Biochemist: We start with an antibody Fv against the sulfur carrier protein ThiS from Bacteroidales.

The target sequence is: MNITINDVPLTLPSGSMLSDALAAKEIKLSGIATALNGTVIPAGRRQSTPLSEGDKIVIIKAFYGG

The starting design is: VH: QVQLQQSGPGLVKPSQTLSLTCGISGDSITGSFTQWNWLRQSPSRGLEWLGRTYAGKGWENDYAVSMKSRITINPDTSRNQFSLQLNSVTPEDTAVYYCARFKFIEVGGGYEVDYVWGRGTLVTVSS VL: QSVLTQPPSASGTPGQRVTISCSGSSSNIGDNGVNWYQQVPGKPPKLLIYYDENRPSGVSDRFSGSKSGTSASLAISGLQSEDEADYYCEAEDSSTSDEVFGGGTKLTVL

This is the structural model for those sequences.
């Protein structure tokens, strides 16, 4: 299935979770927040939030080194 | 500008249900990038997060582990408000209760967090 | 008992830099961004710092946040009398989705 993270395309297996998308992009999880299709998803729900074709993920990342 | 207005009784007897409502003006409860929170603050326990509701594929709730057996948070889209019910209260539930909006705000091609808290409502649990 | 540990008090004189620490665990501060709040007596908490180091619009650059491992720090430079307030840290716990708070630090400006 095809999704986006911050408007960048990513292809994942059917049945992937939000946490799988973050792992595929090698995103460090410390200090980030995520939204799926405009819904803020708590970190504790990332492993149980399923993805679907055309889903849009937005990641808010803390500044490192200013 | 969003404003949060809380209402509900300031005095509740032990073993009863504490009920509060948070009215929202200047924003929609169904708005994207938004979580609606209840929190409380007491001298003995400090600040405590109680739970949240937010619109996902349906309405979703997360409740603090310590509260989940007694707490319900309900959105009411027709009235643009959300409520807190806390069952079986004891004097240890005496606190100032806050509702709050956590939101991602789009700024200059990125996102910023906006977290607006209501004024708070003192609820006393006493015989 | 608060989940995150803060010193109960801190103090400084006008113009000084003070820091307030916040200690947690791998499942909260280690995994997730730390938020900081200022609370002036009689008012609700106000967000100062979100996700470790970011300031909302309207917050002075005298406030800065940092994190190392499972510990976070709020720094206040150029200390002013209006900075006298309670300060709280907060993070999500990734194992529960709970938001967890520190016990608060009362800052006194001497």
């Amino acid at each position: 299935m095809n999704i986006t993270i911050n408007d960048v395309p990513l292809t994942l297996p059917s049945g992937s979770m939000l946490s799988d998308a973050l792992a595929a992009k090698e995103i460090k999880l410390s200090g980030i927040a995520t939204a799926l299709n405009g819904t803020v998803i708590p970190a504790g729900r990332r492993q149980s939030t399923p993805l679907s074709e055309g889903d849009k993920i937005v990641i808010i990342k803390a500044f490192y080194g200013g | 500008q969003v404003q949060l207005q809380q209402s509900g009784p300031g005095l509740v007897k032990p073993s009863q249900t504490l009920s509060l409502t948070c009215g929202i003006s200047g924003d929609s409860i169904t708005g994207s990038f938004t979580q609606w929170n209840w929190l409380r603050q007491s001298p003995s326990r400090g600040l405590e997060w109680l739970g949240r509701t937010y619109a996902g594929k349906g309405w979703e709730n997360d409740y603090a582990v310590s509260m989940k057996s007694r707490i319900t948070i309900n959105p009411d889209t027709s009235r643009n408000q959300f409520s807190l019910q806390l069952n079986s209260v004891t004097p240890e539930d005496t606190a100032v209760y806050y509702c709050a909006r956590f939101k991602f705000i789009e700024v200059g091609g990125g996102y910023e967090v906006d977290y607006v808290w209501g004024r708070g409502t003192l609820v006393t649990v006493s015989s | 008992q608060s989940v995150l540990t803060q010193p109960p008090s801190a103090s400084g004189t006008p113009g000084q830099r003070v820091t307030i620490s916040c200690s947690g665990s791998s499942s909260n501060i280690g995994d997730n961004g730390v938020n900081w709040y200022q609370q002036v007596p009689g008012k609700p908490p106000k967000l100062l710092i979100y996700y470790d180091e970011n300031r909302p619009s309207g917050v002075s650059d005298r406030f800065s946040g940092s994190k190392s491992g499972t510990s976070a720090s709020l720094a206040i430079s150029g200390l002013q009398s209006e900075d006298e307030a309670d300060y709280y840290c907060e993070a999500e716990d990734s194992s529960t989705s709970d938001e967890v708070f520190g016990g608060g630090t009362k800052l006194t400006v001497l």

How does it sit?

Structural biologist: Numbering sequentially along each chain, heavy-chain F33, F104 and Y111 cover a hydrophobic patch formed by target A33, A35, V58 and I60. Heavy-chain F33, Q35 and A55 hydrogen-bond to the target's G38–V40 loop. At the adjoining helix, light-chain E92 hydrogen-bonds to the backbone of target A43 and G44, and heavy-chain E60 and D62 form salt bridges with target R45. These structures are models, and every binding outcome is predicted from them rather than measured.

Biochemist: Light-chain E53 grazes the target's tail, F63 to G66. What does E53→Y do?

Structural biologist: It scores level with the parent sequence, meaning the best design so far, which changes only when a variant scores above it. The tyrosine rests against target Y64, while heavy-chain F104 loses target A35.

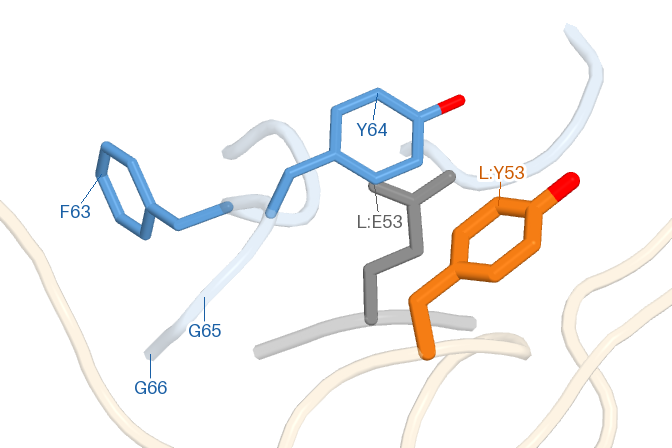
Light-chain E53→Y beside target F63–G66, with the old side chain gray, the new one orange and the target blue. Here and below, any dashes link polar atoms that lie close in one sampled model; a bond that most other predictions lack is treated as absent in the text.

Biochemist: And heavy-chain R52→Y, where arginine lies against target P42?

Structural biologist: Predicted binding is about the same. Tyrosine only skims P42, and heavy-chain N61 loses its hydrogen bond to target R45, suggesting that bond is dispensable.

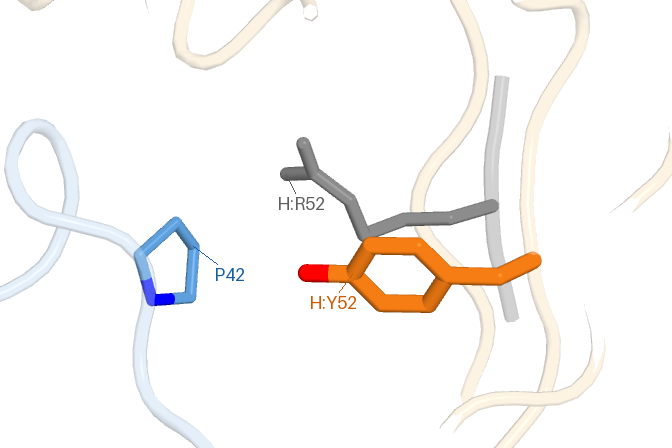
Heavy-chain R52→Y beside target P42.

Biochemist: Heavy-chain G31 has no steady partner. What about G31→S?

Structural biologist: The prediction hardly moves, probably because serine finds no partner either.

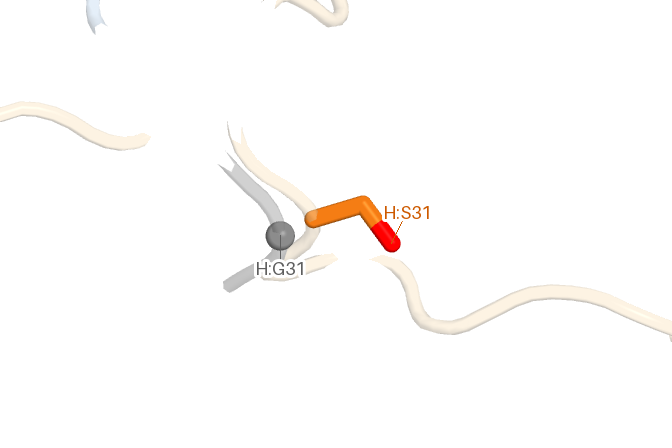
Heavy-chain G31→S, with no target residue close enough to show.

Biochemist: Light-chain S94 brushes target A43 and G44. How does S94→G fare?

Structural biologist: It scores about the same. Glycine keeps those faint contacts, so the hydroxyl seems to add little.

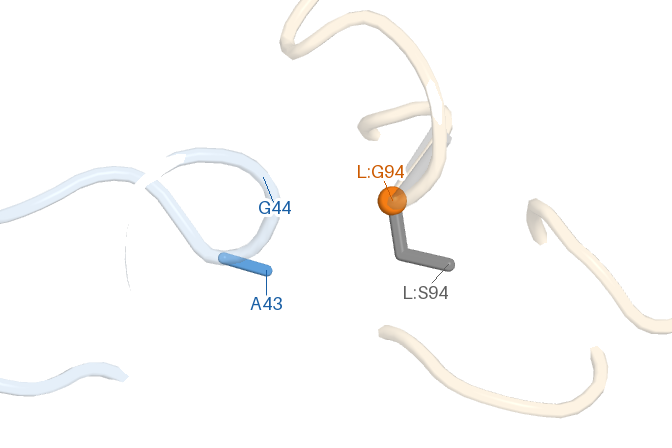
Light-chain S94→G near target A43 and G44.

Biochemist: What about light-chain D31→E, at the fringe of target L29, S30 and G31?

Structural biologist: Expected binding is essentially unchanged. The longer acid stays peripheral, although light-chain N54 picks up target F63.

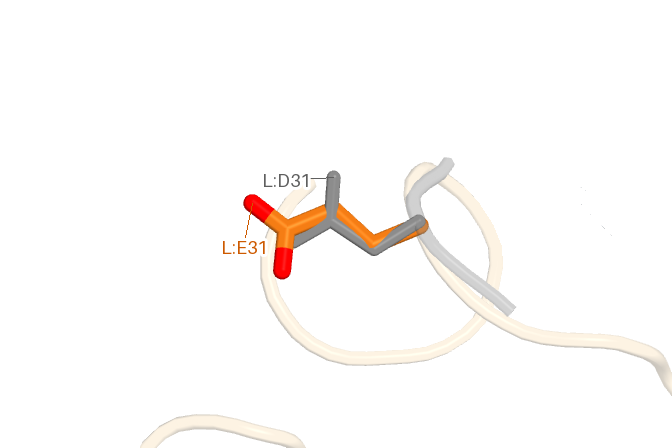
Light-chain D31→E, with no target residue close enough to show.

Biochemist: Next come heavy-chain F33→H and K57→L with light-chain S97→P. What do the original residues touch?

Structural biologist: Heavy-chain F33 contacts target A35, G38 and V58, and heavy-chain K57 grazes target P50 and S52. Light-chain S97 brushes target P42, G44 and R45. The variant is predicted to bind worse and cannot be placed reliably. Polar histidine may suit the hydrophobic patch poorly, but any of the replacements could be responsible.

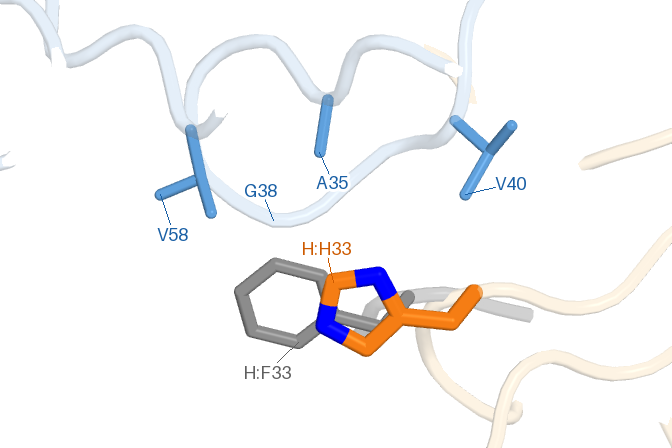
Heavy-chain F33→H among target A35, G38, V40 and V58.

Biochemist: Take heavy-chain F33→I on that patch, with A55→S and Y111→M. The alanine's backbone hydrogen-bonds to target T39, and the tyrosine covers target V58 and I60.

Structural biologist: This scores below the parent sequence, and its position on the target is uncertain. Removing aromatic rings may leave the patch poorly covered, though their effects cannot be separated from the serine's.

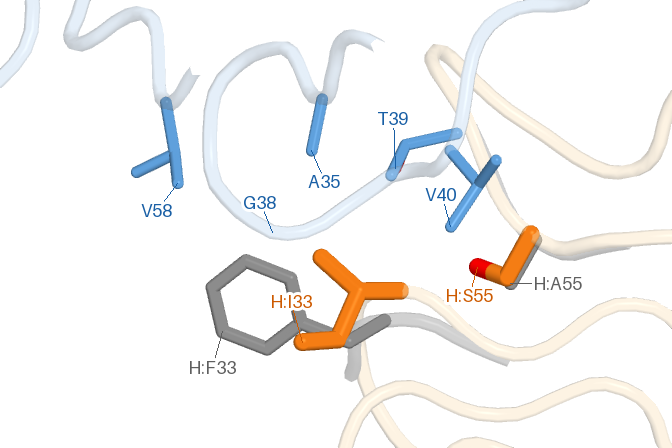
Heavy-chain F33→I and A55→S, overlaid on the parent pose, with target A35, G38, T39, V40 and V58.

Biochemist: Heavy-chain S32 sits against target G38. Does S32→E matter?

Structural biologist: Predicted binding stays similar. Glutamate keeps that contact, and its charge apparently finds no partner.

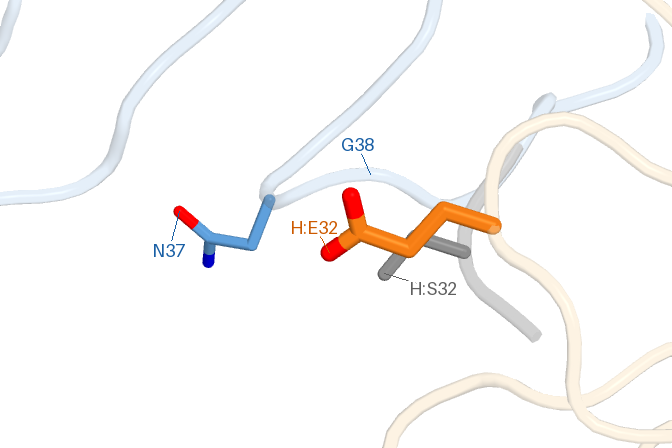
Heavy-chain S32→E near target N37 and G38.

Biochemist: Back at the glutamate grazing the target's tail, what about light-chain E53→D?

Structural biologist: It roughly ties with the parent sequence. The shorter acid loses the tail, heavy-chain F33 trades target V58 for I60, and heavy-chain F104 loses target A35. With tyrosine also neutral, this position seems to contribute little.

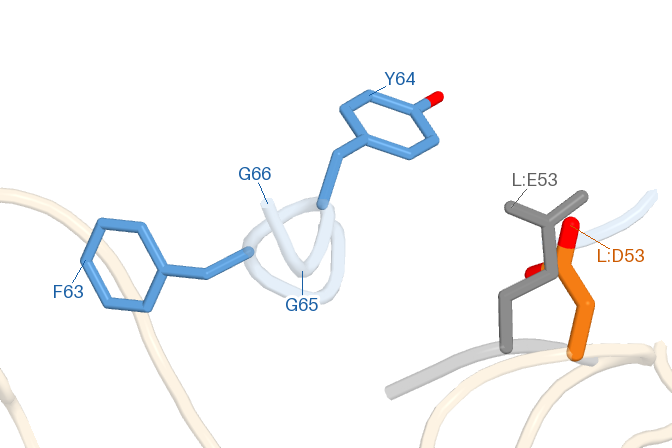
Light-chain E53→D with target F63–G66.

Biochemist: Heavy-chain Q35 contacts target V40 and hydrogen-bonds to its backbone. What happens with Q35→Y?

Structural biologist: The variant is predicted to bind better and becomes the parent sequence. Tyrosine keeps both interactions and reaches target P42. Heavy-chain F33 gains target V40 and I60 in place of V58, and light-chain Y50 meets target A62. Heavy-chain Y54 loses its hydrogen bond to target R45, and heavy-chain F104 loses target A35. The likely advantage is a ring that buries proline surface while preserving the hydrogen bond to the loop.

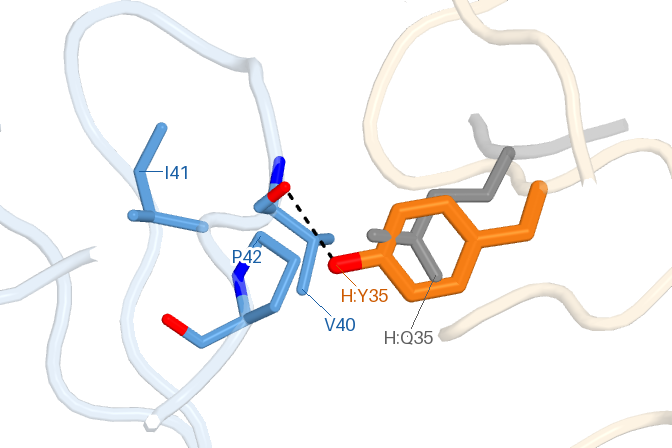
Heavy-chain Q35→Y beside target V40, I41 and P42.

Biochemist: Suppose that tyrosine changes again, in heavy-chain Y35→M, Y54→W and A55→Y. The latter two positions touch target T39.

Structural biologist: Predicted binding is far weaker, with no dependable arrangement of the complex. Methionine lacks the hydrogen-bonding hydroxyl, and the larger rings may crowd the loop; either could contribute.

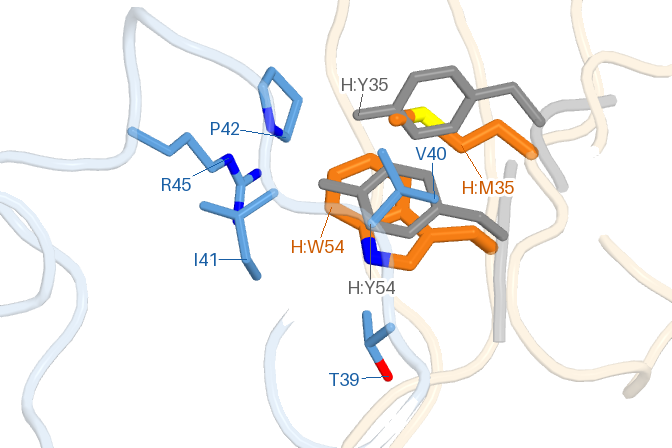
Heavy-chain Y54→W and Y35→M with target T39–P42 and R45.

Biochemist: How about light-chain S97→T, where serine brushes target P42, G44 and R45?

Structural biologist: It scores on a par with the parent sequence. Threonine fits more closely against target P42 and G44, so there seems to be room for a methyl group, but little reward.

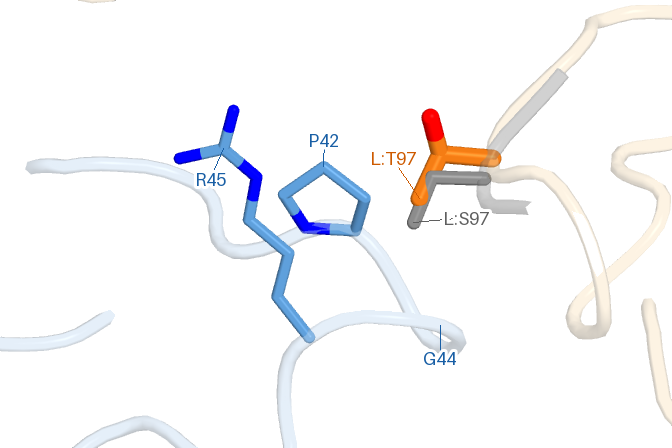
Light-chain S97→T beside target P42, G44 and R45.

Biochemist: What about heavy-chain G110→M with light-chain D31→L and E92→Y? The glycine has no steady contact, the aspartate skims target L29 and S30, and the glutamate lies against target P42 and A43, hydrogen-bonding to the helix.

Structural biologist: This is expected to be a weaker binder. Methionine reaches target F63, and leucine stays peripheral. Tyrosine covers target P42 to G44, keeping the backbone bond to G44 but not A43. Heavy-chain R52 loses target P42, while heavy-chain Y54 regains its bond to target R45. A carboxylate suits the exposed amides at a helix's start, so its removal may be the cost, though it is not tested alone.

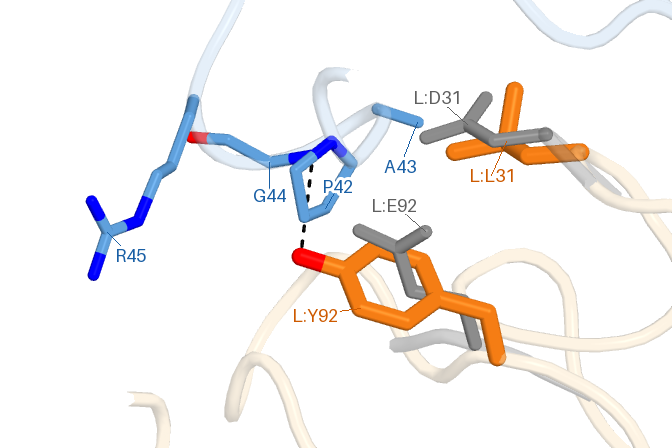
Light-chain E92→Y and D31→L with target P42–R45.

Biochemist: And heavy-chain R52→W and V107→M with light-chain D31→F? The arginine contacts target P42, the valine contacts target F63, and the aspartate skims target L29 and S30.

Structural biologist: The variant scores far below the parent sequence and has no trustworthy placement. Added bulk might obstruct the fit, but there are no contacts to show where.

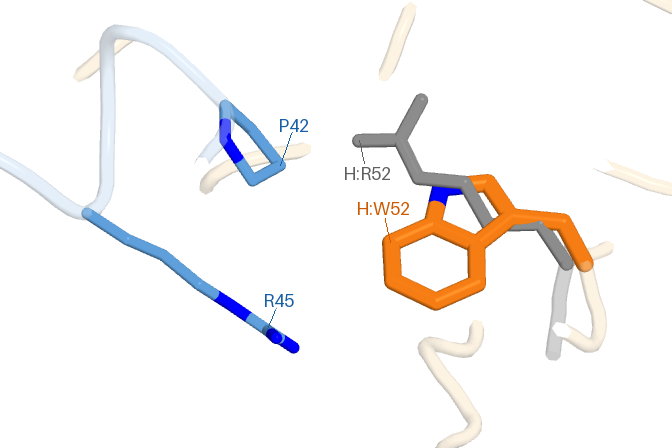
Heavy-chain R52→W near target P42 and R45.

Biochemist: What does heavy-chain G110→D do alone, given that the glycine lacks a steady contact?

Structural biologist: Predicted binding is stronger, and the replacement is carried forward. Aspartate only grazes target Y64, so the contacts do not explain the gain.

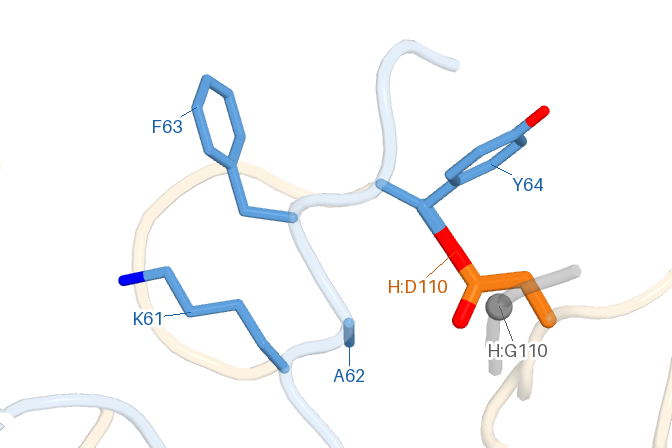
Heavy-chain G110→D near target K61–Y64.

Biochemist: Consider heavy-chain Y35→V and Y111→W with light-chain S94→D. Respectively, the old residues engage target V40 and P42, cover V58 and I60, and brush A43 and G44.

Structural biologist: That is predicted to bind far worse. Valine still touches target V40 but loses the hydrogen bond and P42. Tryptophan keeps target V58 and I60, and aspartate has no steady contact. Heavy-chain F33 loses target V40, while heavy-chain F104 gains target T34 and A35. Shortening heavy-chain 35 is a plausible cause, though not an isolated one.

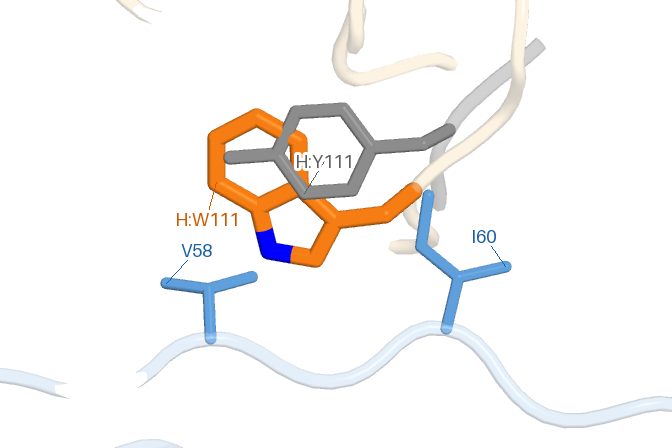
Heavy-chain Y111→W beside target V58 and I60.

Biochemist: Returning to the serine near target P42, G44 and R45, what about light-chain S97→H?

Structural biologist: It is expected to be a much weaker binder, with no reliable pose. Since threonine is tolerated, the space is probably too tight for a ring.

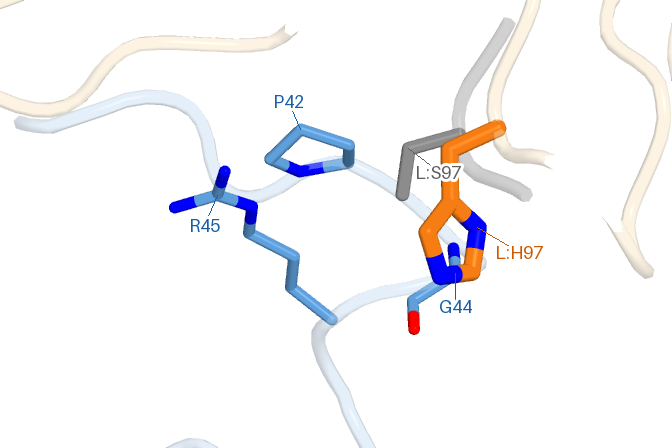
Light-chain S97→H with target P42, G44 and R45.

Biochemist: And heavy-chain N61→L, E106→K and Y111→W? The asparagine's backbone hydrogen-bonds to target R45, the glutamate has no steady partner, and the tyrosine covers target V58 and I60.

Structural biologist: This scores above the parent sequence, and all three are kept. Neither leucine nor lysine makes steady contact, while tryptophan covers the same hydrophobic pair. Its broader ring may help, but it also appears in a variant predicted to bind far worse, so the credit belongs to the combination.

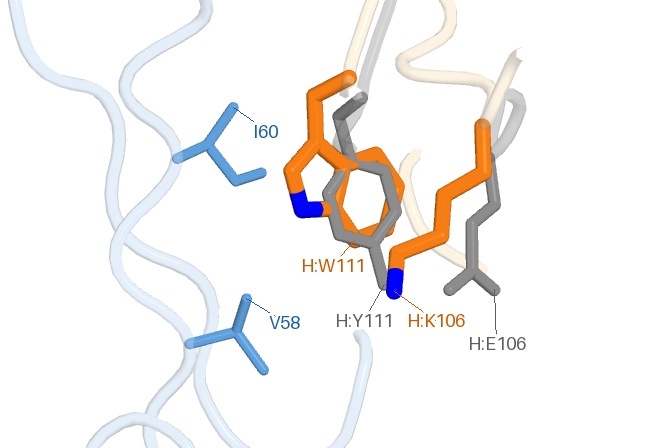
Heavy-chain Y111→W and E106→K with target V58 and I60.

Biochemist: Which design comes out best overall?

Structural biologist: That one, carrying heavy-chain Q35→Y, N61→L, E106→K, G110→D and Y111→W with the original light chain. It is predicted to bind far better than the start, with a confidently modeled interface.

Its sequence is: VH: QVQLQQSGPGLVKPSQTLSLTCGISGDSITGSFTYWNWLRQSPSRGLEWLGRTYAGKGWELDYAVSMKSRITINPDTSRNQFSLQLNSVTPEDTAVYYCARFKFIKVGGDWEVDYVWGRGTLVTVSS VL: QSVLTQPPSASGTPGQRVTISCSGSSSNIGDNGVNWYQQVPGKPPKLLIYYDENRPSGVSDRFSGSKSGTSASLAISGLQSEDEADYYCEAEDSSTSDEVFGGGTKLTVL

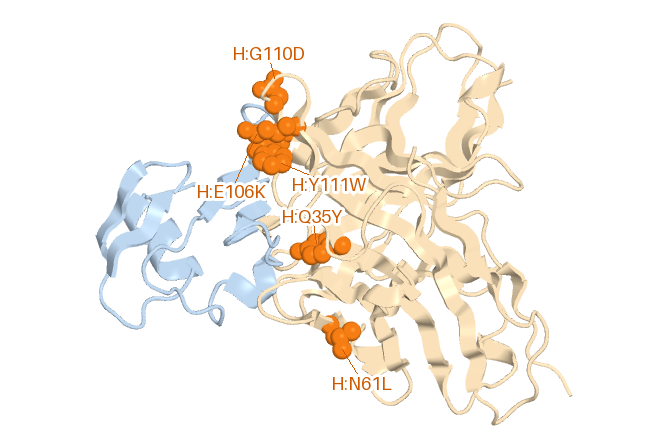
The final complex, with the target pale blue, the binder pale orange and the changed side chains as orange spheres.

Biochemist: So what does this target want from a binder?

Structural biologist: The predictions favor aromatics at heavy-chain 33, 104 and 111 over the target's hydrophobic strands, and tyrosine at heavy-chain 35 to hydrogen-bond with target V40 while covering P42. The favored design keeps acids at light-chain 92 for the helix backbone and heavy-chain 62 for target R45, with heavy-chain R52, Y54 and A55 lining the target's T39–P42 loop. Aspartate is preferred to glycine at heavy-chain 110, for unclear reasons.

They also favor keeping light-chain 97 small, and avoiding combinations that strip the central aromatics or add bulk along that loop. Single replacements tried at fringe positions such as light-chain 31, 53 and 94 make little predicted difference.